Side-chain changes in a minibinder against a Dabb family protein

The target was a Dabb family protein from Janthinobacterium.

Target sequence: MTCTSALRHIVLCDFLDGITSAKHAELVYEFSQLKHRIPGVRQFEWGPNVSPEGLDDGFTDCFTLTFDDAGARDVYLTHPAHLAFVEQLKPWLGRVLVFDYYPQEHPG

Starting binder sequence: NDNLTPAEEFKNAVMRLINQIPSLKGARAYLEKFEREVKADFPGGSEEKRRIFQGGVDLAWAELNRRIAAQ

Backbone model:
């Protein structure tokens, strides 16, 4: 198993204006805990949008999960812990955009 | 960091938000408001989550207070 064969799962979220800072922090924390509950989740990363160019389509947050492989991603998508988290998240989401890829070797 | 406690993970999330605030006065006001929200909006009724979130807030205060004392 190598880091270059891992699958990246990118989630851009548009959290609704009514969310409090504490509720937002709770959801980020709960998302981060899925790696401890679901096999095959290697890493979790999150950041708020700091893009200055006006090209972000209004998305507020980016979450990145790294899976061992596509099989682990597929298990994750239907795992009870993930489904329970989605139910907590739904009332606070406007839009979501998901993009999955394998990191590719390229000249730097 | 694979060795962080849940409270330390939560503290780091809070500090990322605080670190975007350019003044210590503003950061303090933000953390005061944040702590009120945690107490008011505490999720789930779980005693464990209550301890984790308040623990993270307490750690964030310790860090912010160190910065204030250093100015």
């Amino acid at each position: 198993m190598t880091c270059t064969s891992a699958l990246r799962h990118i989630v851009l979220c548009d959290f609704l204006d009514g969310i409090t800072s504490a509720k937002h922090a709770e959801l980020v924390y709960e998302f981060s805990q899925l790696k401890h509950r679901i096999p095959g989740v290697r890493q979790f990363e999150w950041g708020p949008n700091v893009s200055p160019e006006g090209l972000d389509d209004g998305f507020t947050d980016c979450f990145t999960l790294t899976f061992d492989d596509a099989g682990a991603r597929d298990v994750y998508l239907t795992h009870p812990a993930h489904l329970a988290f989605v139910e907590q998240l739904k009332p606070w989401l406007g839009r979501v955009l998901v993009f999955d890829y394998y990191p590719q070797e390229h000249p730097g | 960091n694979d060795n962080l406690t849940p409270a330390e993970e939560f503290k780091n999330a809070v500090m990322r938000l605080i670190n975007q605030i350019p003044s210590l006065k503003g950061a303090r006001a933000y953390l005061e408001k944040f702590e009120r929200e945690v107490k008011a909006d505490f999720p789930g009724g779980s005693e464990e989550k209550r301890r984790i979130f308040q623990g993270g807030v307490d750690l964030a205060w310790a860090e912010l207070n160190r910065r204030i004392a250093a100015q």

All structures were computed models of the binder with its target, and all outcomes were predictions drawn from them, not measurements.

The first trial made the change E37H in the binder's second helix. The starting design could not be placed reliably on the target, so Glu37 had no assignable contacts. The E37H variant was predicted to bind more weakly than the parent sequence, meaning the best design so far. Its placement was also uncertain, leaving the result unexplained, and Glu37 was kept.

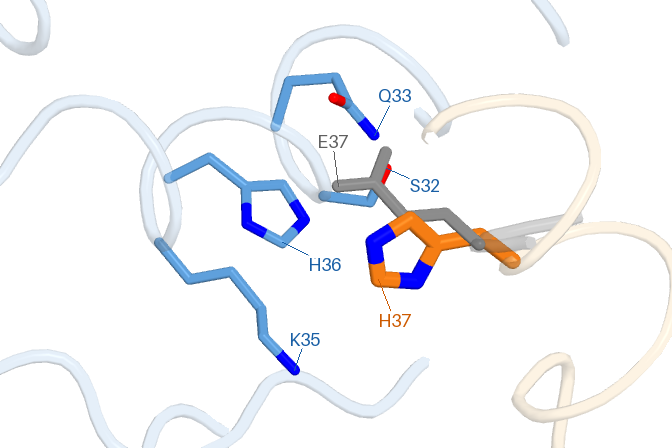
E37H near target Ser32, Gln33, Lys35 and His36, with the old binder laid onto the new pose, the old side chain gray, the new one orange and target residues blue. Throughout, dashed lines are the polar contacts of just the one model drawn; the text goes by what most predictions agree on, which may be fewer bonds.

R16A changed Arg16 in the binder's first helix, whose contacts were likewise unknown. Predicted affinity increased relative to the parent sequence, and the change was carried forward. The binder now took up a defined position, with Ala16 against Trp46 on a target strand. A methyl group probably let the helix approach this ring where a long, charged arginine had not.

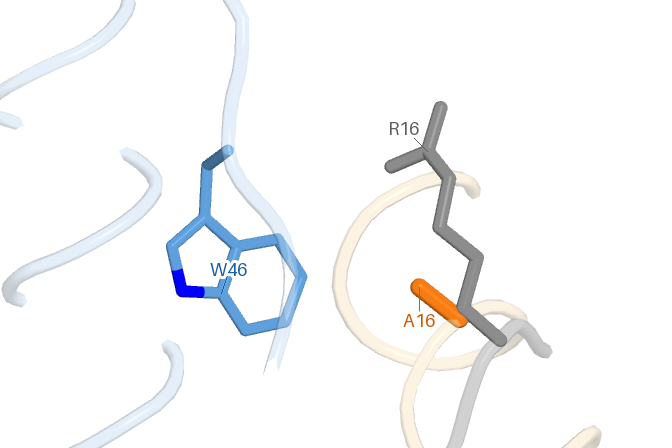
R16A beside target Trp46.

L17Q altered the next binder residue, Leu17, which also rested on target Trp46. With L17Q in place, modelled binding was about the same as for the parent sequence. Gln17 still lay against the ring, suggesting that its methylene groups could stand in for leucine. The change was not kept.

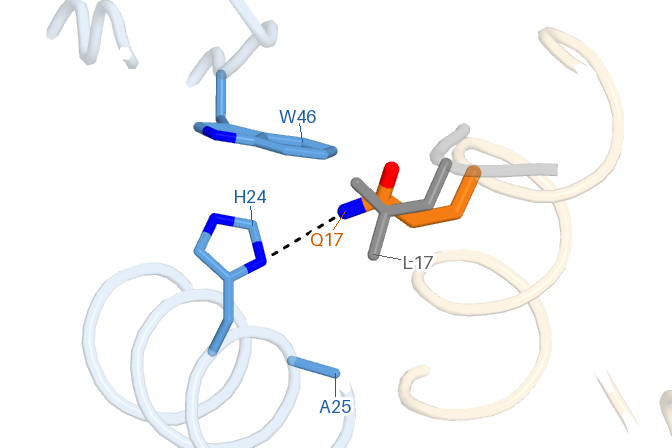
L17Q with target His24, Ala25 and Trp46.

F42Y added a hydroxyl to Phe42, which lay against target Glu26 from the binder's second helix. For this variant, binding was expected to be on par with that of the parent sequence. Tyr42 only grazed Glu26, hinting that the original contact contributed little. Phe42 stayed.

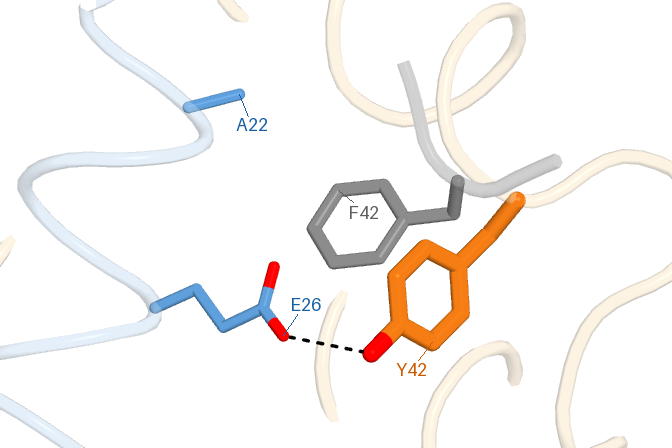
F42Y near target Ala22 and Glu26.

E37Y returned to binder Glu37, which now touched target Thr20 and hydrogen-bonded to the backbone of Ser21 and Ala22. Placed in the parent sequence, it shifted predicted binding very unfavorably and was dropped. The binder no longer had a dependable position. A carboxylate suits the exposed backbone amides at the start of a target helix, and tyrosine, like histidine earlier, probably could not fill that role.

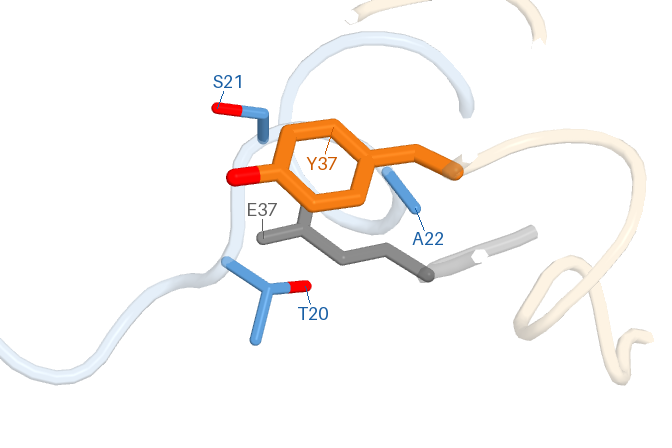
E37Y with target Thr20, Ser21 and Ala22.

Q20P replaced Gln20, which met target Pro48 from late in the binder's first helix. The Q20P variant was predicted to bind about as well as the parent sequence. Pro20 made no consistent contact with the target, so the glutamine's contact appeared dispensable. The change was set aside.

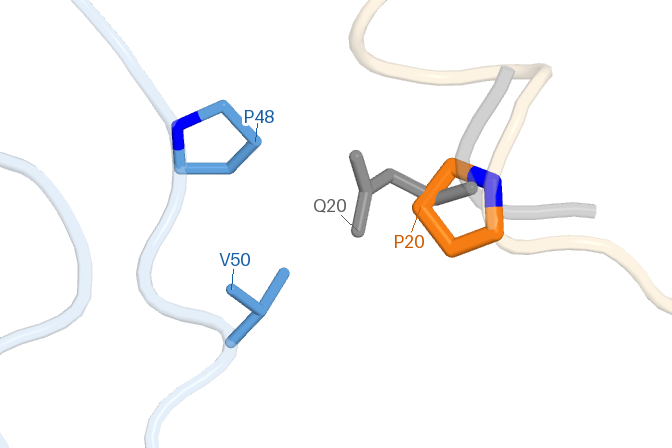
Q20P near target Pro48 and Val50.

F42I exchanged the ring of binder Phe42, still against target Glu26, for a branched aliphatic side chain. Computed affinity matched that of the parent sequence, which was retained. Ile42 had no lasting hold on the target, but binder Lys49 gained a salt bridge to Glu26, which may have offset any small loss.

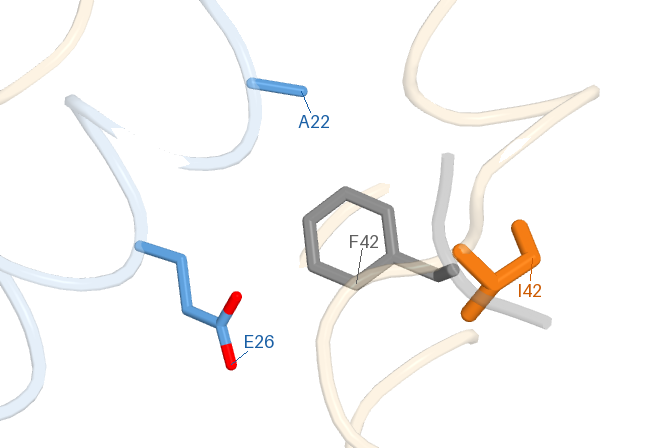
F42I near target Ala22 and Glu26.

K49H changed the binder's third helix, where Lys49 formed a salt bridge with target Glu30. With K49H in place, predicted binding was weaker than for the parent sequence, and the change was dropped. No reliable arrangement of the complex emerged. Histidine is shorter than lysine and mostly uncharged at neutral pH, so it probably could not maintain the bridge.

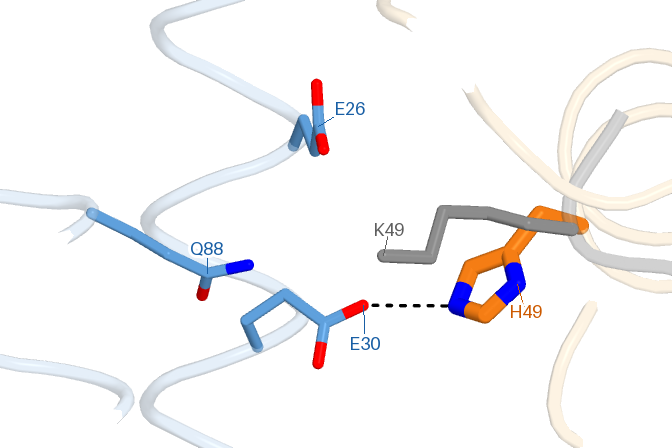
K49H with target Glu26, Glu30 and Gln88.

Q20W put a large ring in place of binder Gln20, the neighbor of target Pro48. For this variant, binding was expected to be weaker than that of the parent sequence, so Gln20 remained. Trp20 reached both Pro48 and Val50 of the target. The contacts did not explain the loss, but they showed that touching more of the target need not improve a design.

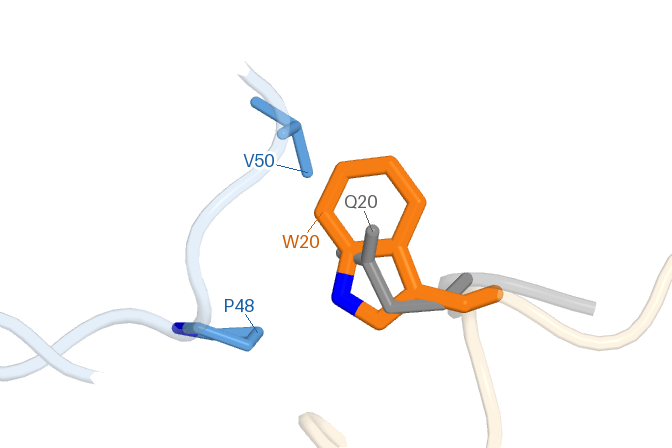
Q20W beside target Pro48 and Val50.

K49Q substituted a neutral amide for binder Lys49, the partner of target Glu30. In the parent sequence, it shifted modelled binding unfavorably and was not adopted. The binder's position again became uncertain. Glutamine can form hydrogen bonds but not salt bridges, which pointed to the positive charge as the useful feature.

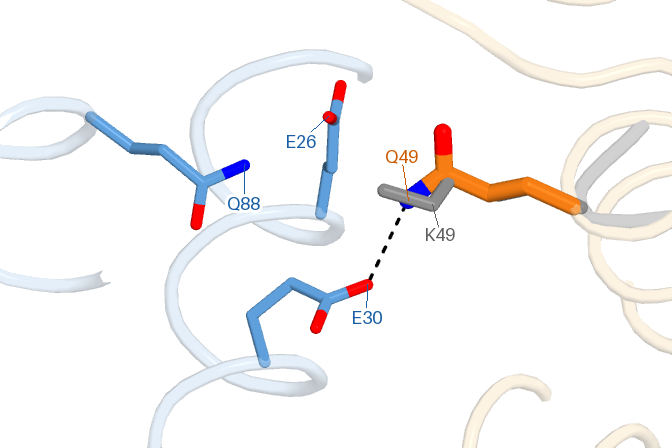
K49Q with target Glu26, Glu30 and Gln88.

K33R altered Lys33 in the binder's second helix, a residue without a regular partner on the target. The K33R variant was predicted to show binding on par with the parent sequence. Arg33 brushed target Ser21, apparently too lightly to matter, and lysine was kept.

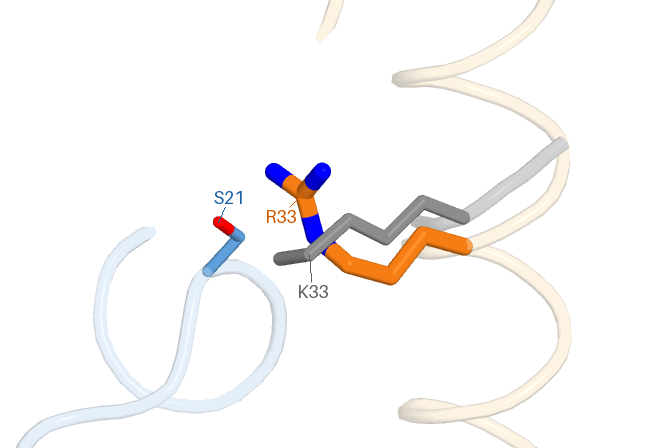
K33R near target Ser21.

P6W replaced Pro6, which lightly touched target Tyr29 from the start of the binder's first helix. Predicted affinity decreased relative to the parent sequence, and the change was discarded. The variant could not be positioned with confidence. Tryptophan may have crowded this edge of the interface, or the helix may have started better with proline.

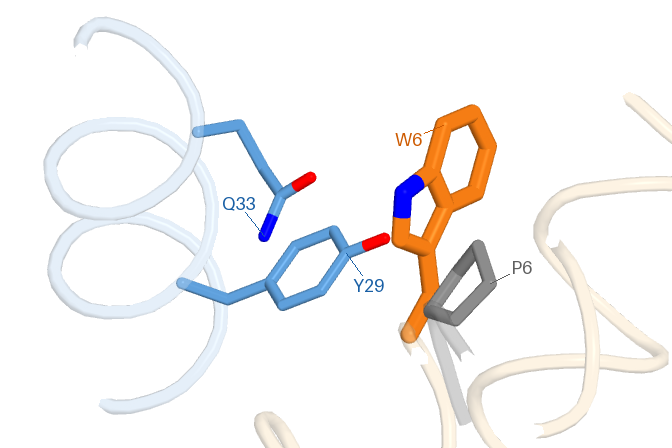
P6W near target Tyr29 and Gln33.

K49E reversed the charge of binder Lys49, opposite target Glu30. With K49E in place, computed binding was weaker than for the parent sequence, and the complex was again poorly defined. Repulsion from target Glu26 and Glu30 was plausible, but loss of the positive charge was the simplest reading of histidine, glutamine and glutamate together. Lys49 stayed.

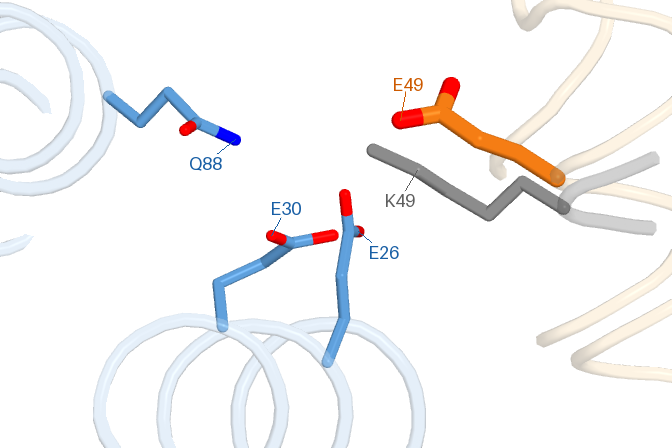
K49E with target Glu26, Glu30 and Gln88.

G45F changed Gly45, which sat in the loop between the binder's second and third helices and made no sustained target contact. For this variant, binding was expected to be far stronger than that of the parent sequence, and the change was carried forward. Phe45 lay against target Glu26, while binder Lys49 gained both close contact and a salt bridge with that glutamate. Binder Asp41 also came near Glu26, but the added packing and charge pairing probably outweighed this repulsion.

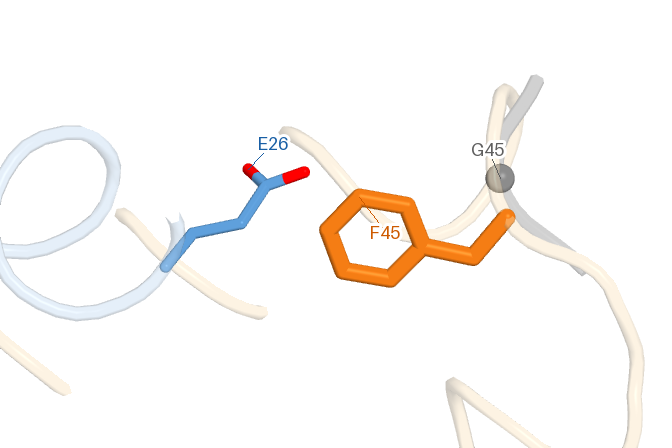
G45F beside target Glu26.

I52L was tried on the new parent sequence, R16A+G45F, in which Ile52 of the third helix leaned on target Tyr29. It shifted predicted binding very unfavorably and was rejected. Leu52 still met Tyr29, so the contacts alone did not account for so large a loss. The two side chains differ only in branching, which suggested that exact shape mattered here.

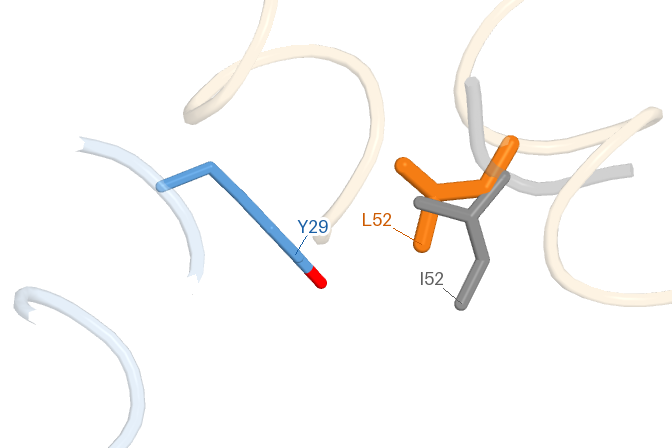
I52L beside target Tyr29.

A13I enlarged Ala13, which touched target Val28 from the binder's first helix. The A13I variant was predicted to bind far more strongly than the parent sequence and took its place. Ile13 kept the contact with Val28 and also reached target Ala25, Tyr29 and Trp46, although binder Pro6 lost its contact with Tyr29. Isoleucine probably filled a hydrophobic space between the target's helix and strand that alanine had left partly empty.

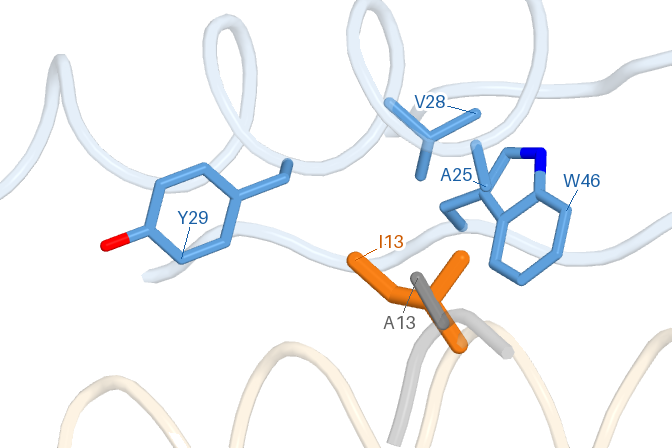
A13I with target Ala25, Val28, Tyr29 and Trp46.

V38Y replaced Val38, which sat against target Ala22 from the binder's second helix. Modelled affinity decreased relative to the parent sequence, so valine was retained. Despite its size, Tyr38 only skimmed Ala22. The ring may have been unable to fit where the compact valine had.

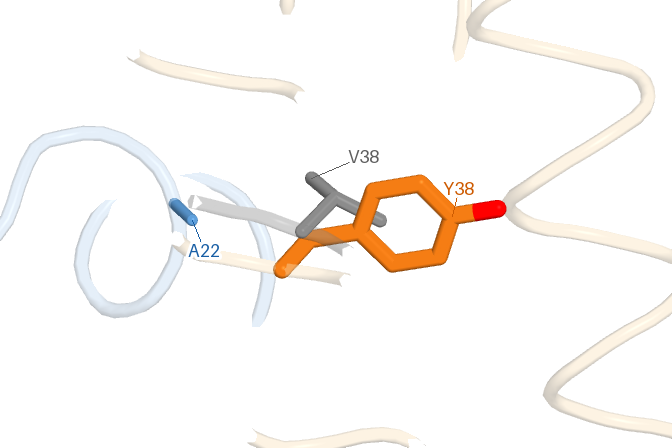
V38Y near target Ala22.

F34I changed Phe34 in the same helix, whose ring covered target Ser21, Ala22 and Ala25. With F34I in place, predicted binding was about the same as for the parent sequence. Ile34 touched only Ser21, but binder Lys33 gained a hydrogen bond to that serine, perhaps making up for the lost packing. The change was not kept.

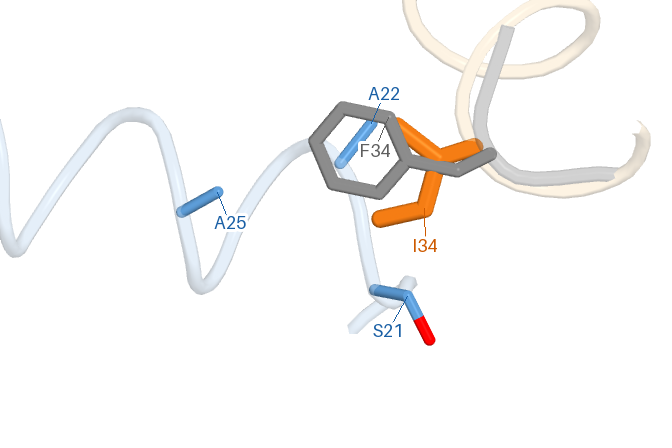
F34I with target Ser21, Ala22 and Ala25.

F10Y added a hydroxyl to Phe10, which rested on target Ala25 and Tyr29 from the binder's first helix. For this variant, binding was expected to be on par with that of the parent sequence. Tyr10 kept both contacts, suggesting that the ring did the work and the hydroxyl was merely tolerated. Phe10 stayed.

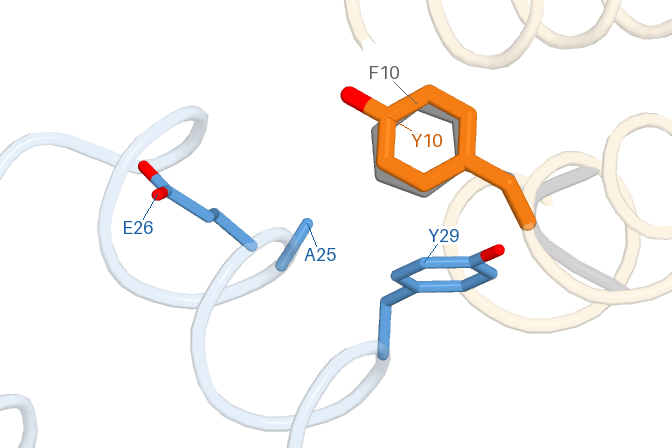
F10Y with target Ala25, Glu26 and Tyr29.

The best design in the series was A13I+R16A+G45F. It had a confidently modelled interface and was predicted to bind far better than the starting design.

Final binder sequence: NDNLTPAEEFKNIVMALINQIPSLKGARAYLEKFEREVKADFPGFSEEKRRIFQGGVDLAWAELNRRIAAQ

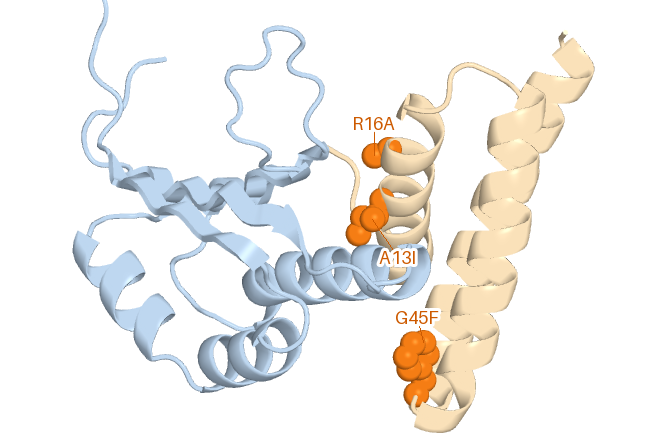
The whole final complex, with the target pale blue, the binder pale orange and the side chains changed by A13I+R16A+G45F as orange spheres.

Taken together, the predictions favored a binder with well-fitted hydrophobic side chains over target Ala25, Val28, Tyr29 and Trp46. That meant isoleucine over alanine at binder position 13, a small alanine over arginine at 16, and isoleucine over leucine at 52. Either phenylalanine or tyrosine served at 10. Binder Phe53 also lay against target Glu26 and Tyr29, but was never varied.

Around that patch, the predictions favored glutamate at binder position 37 to meet the backbone of target Ser21 and Ala22, a compact valine at 38, a phenylalanine ring at 45 against target Glu26, and a positive lysine at 49 to pair with target Glu26 and Glu30. Binder positions 17, 33, 34 and 42 tolerated the changes tried, and 20 accepted proline. The predictions argued against replacing the charged side chains at 37 and 49, and against large aromatic rings at 6, 20 and 38.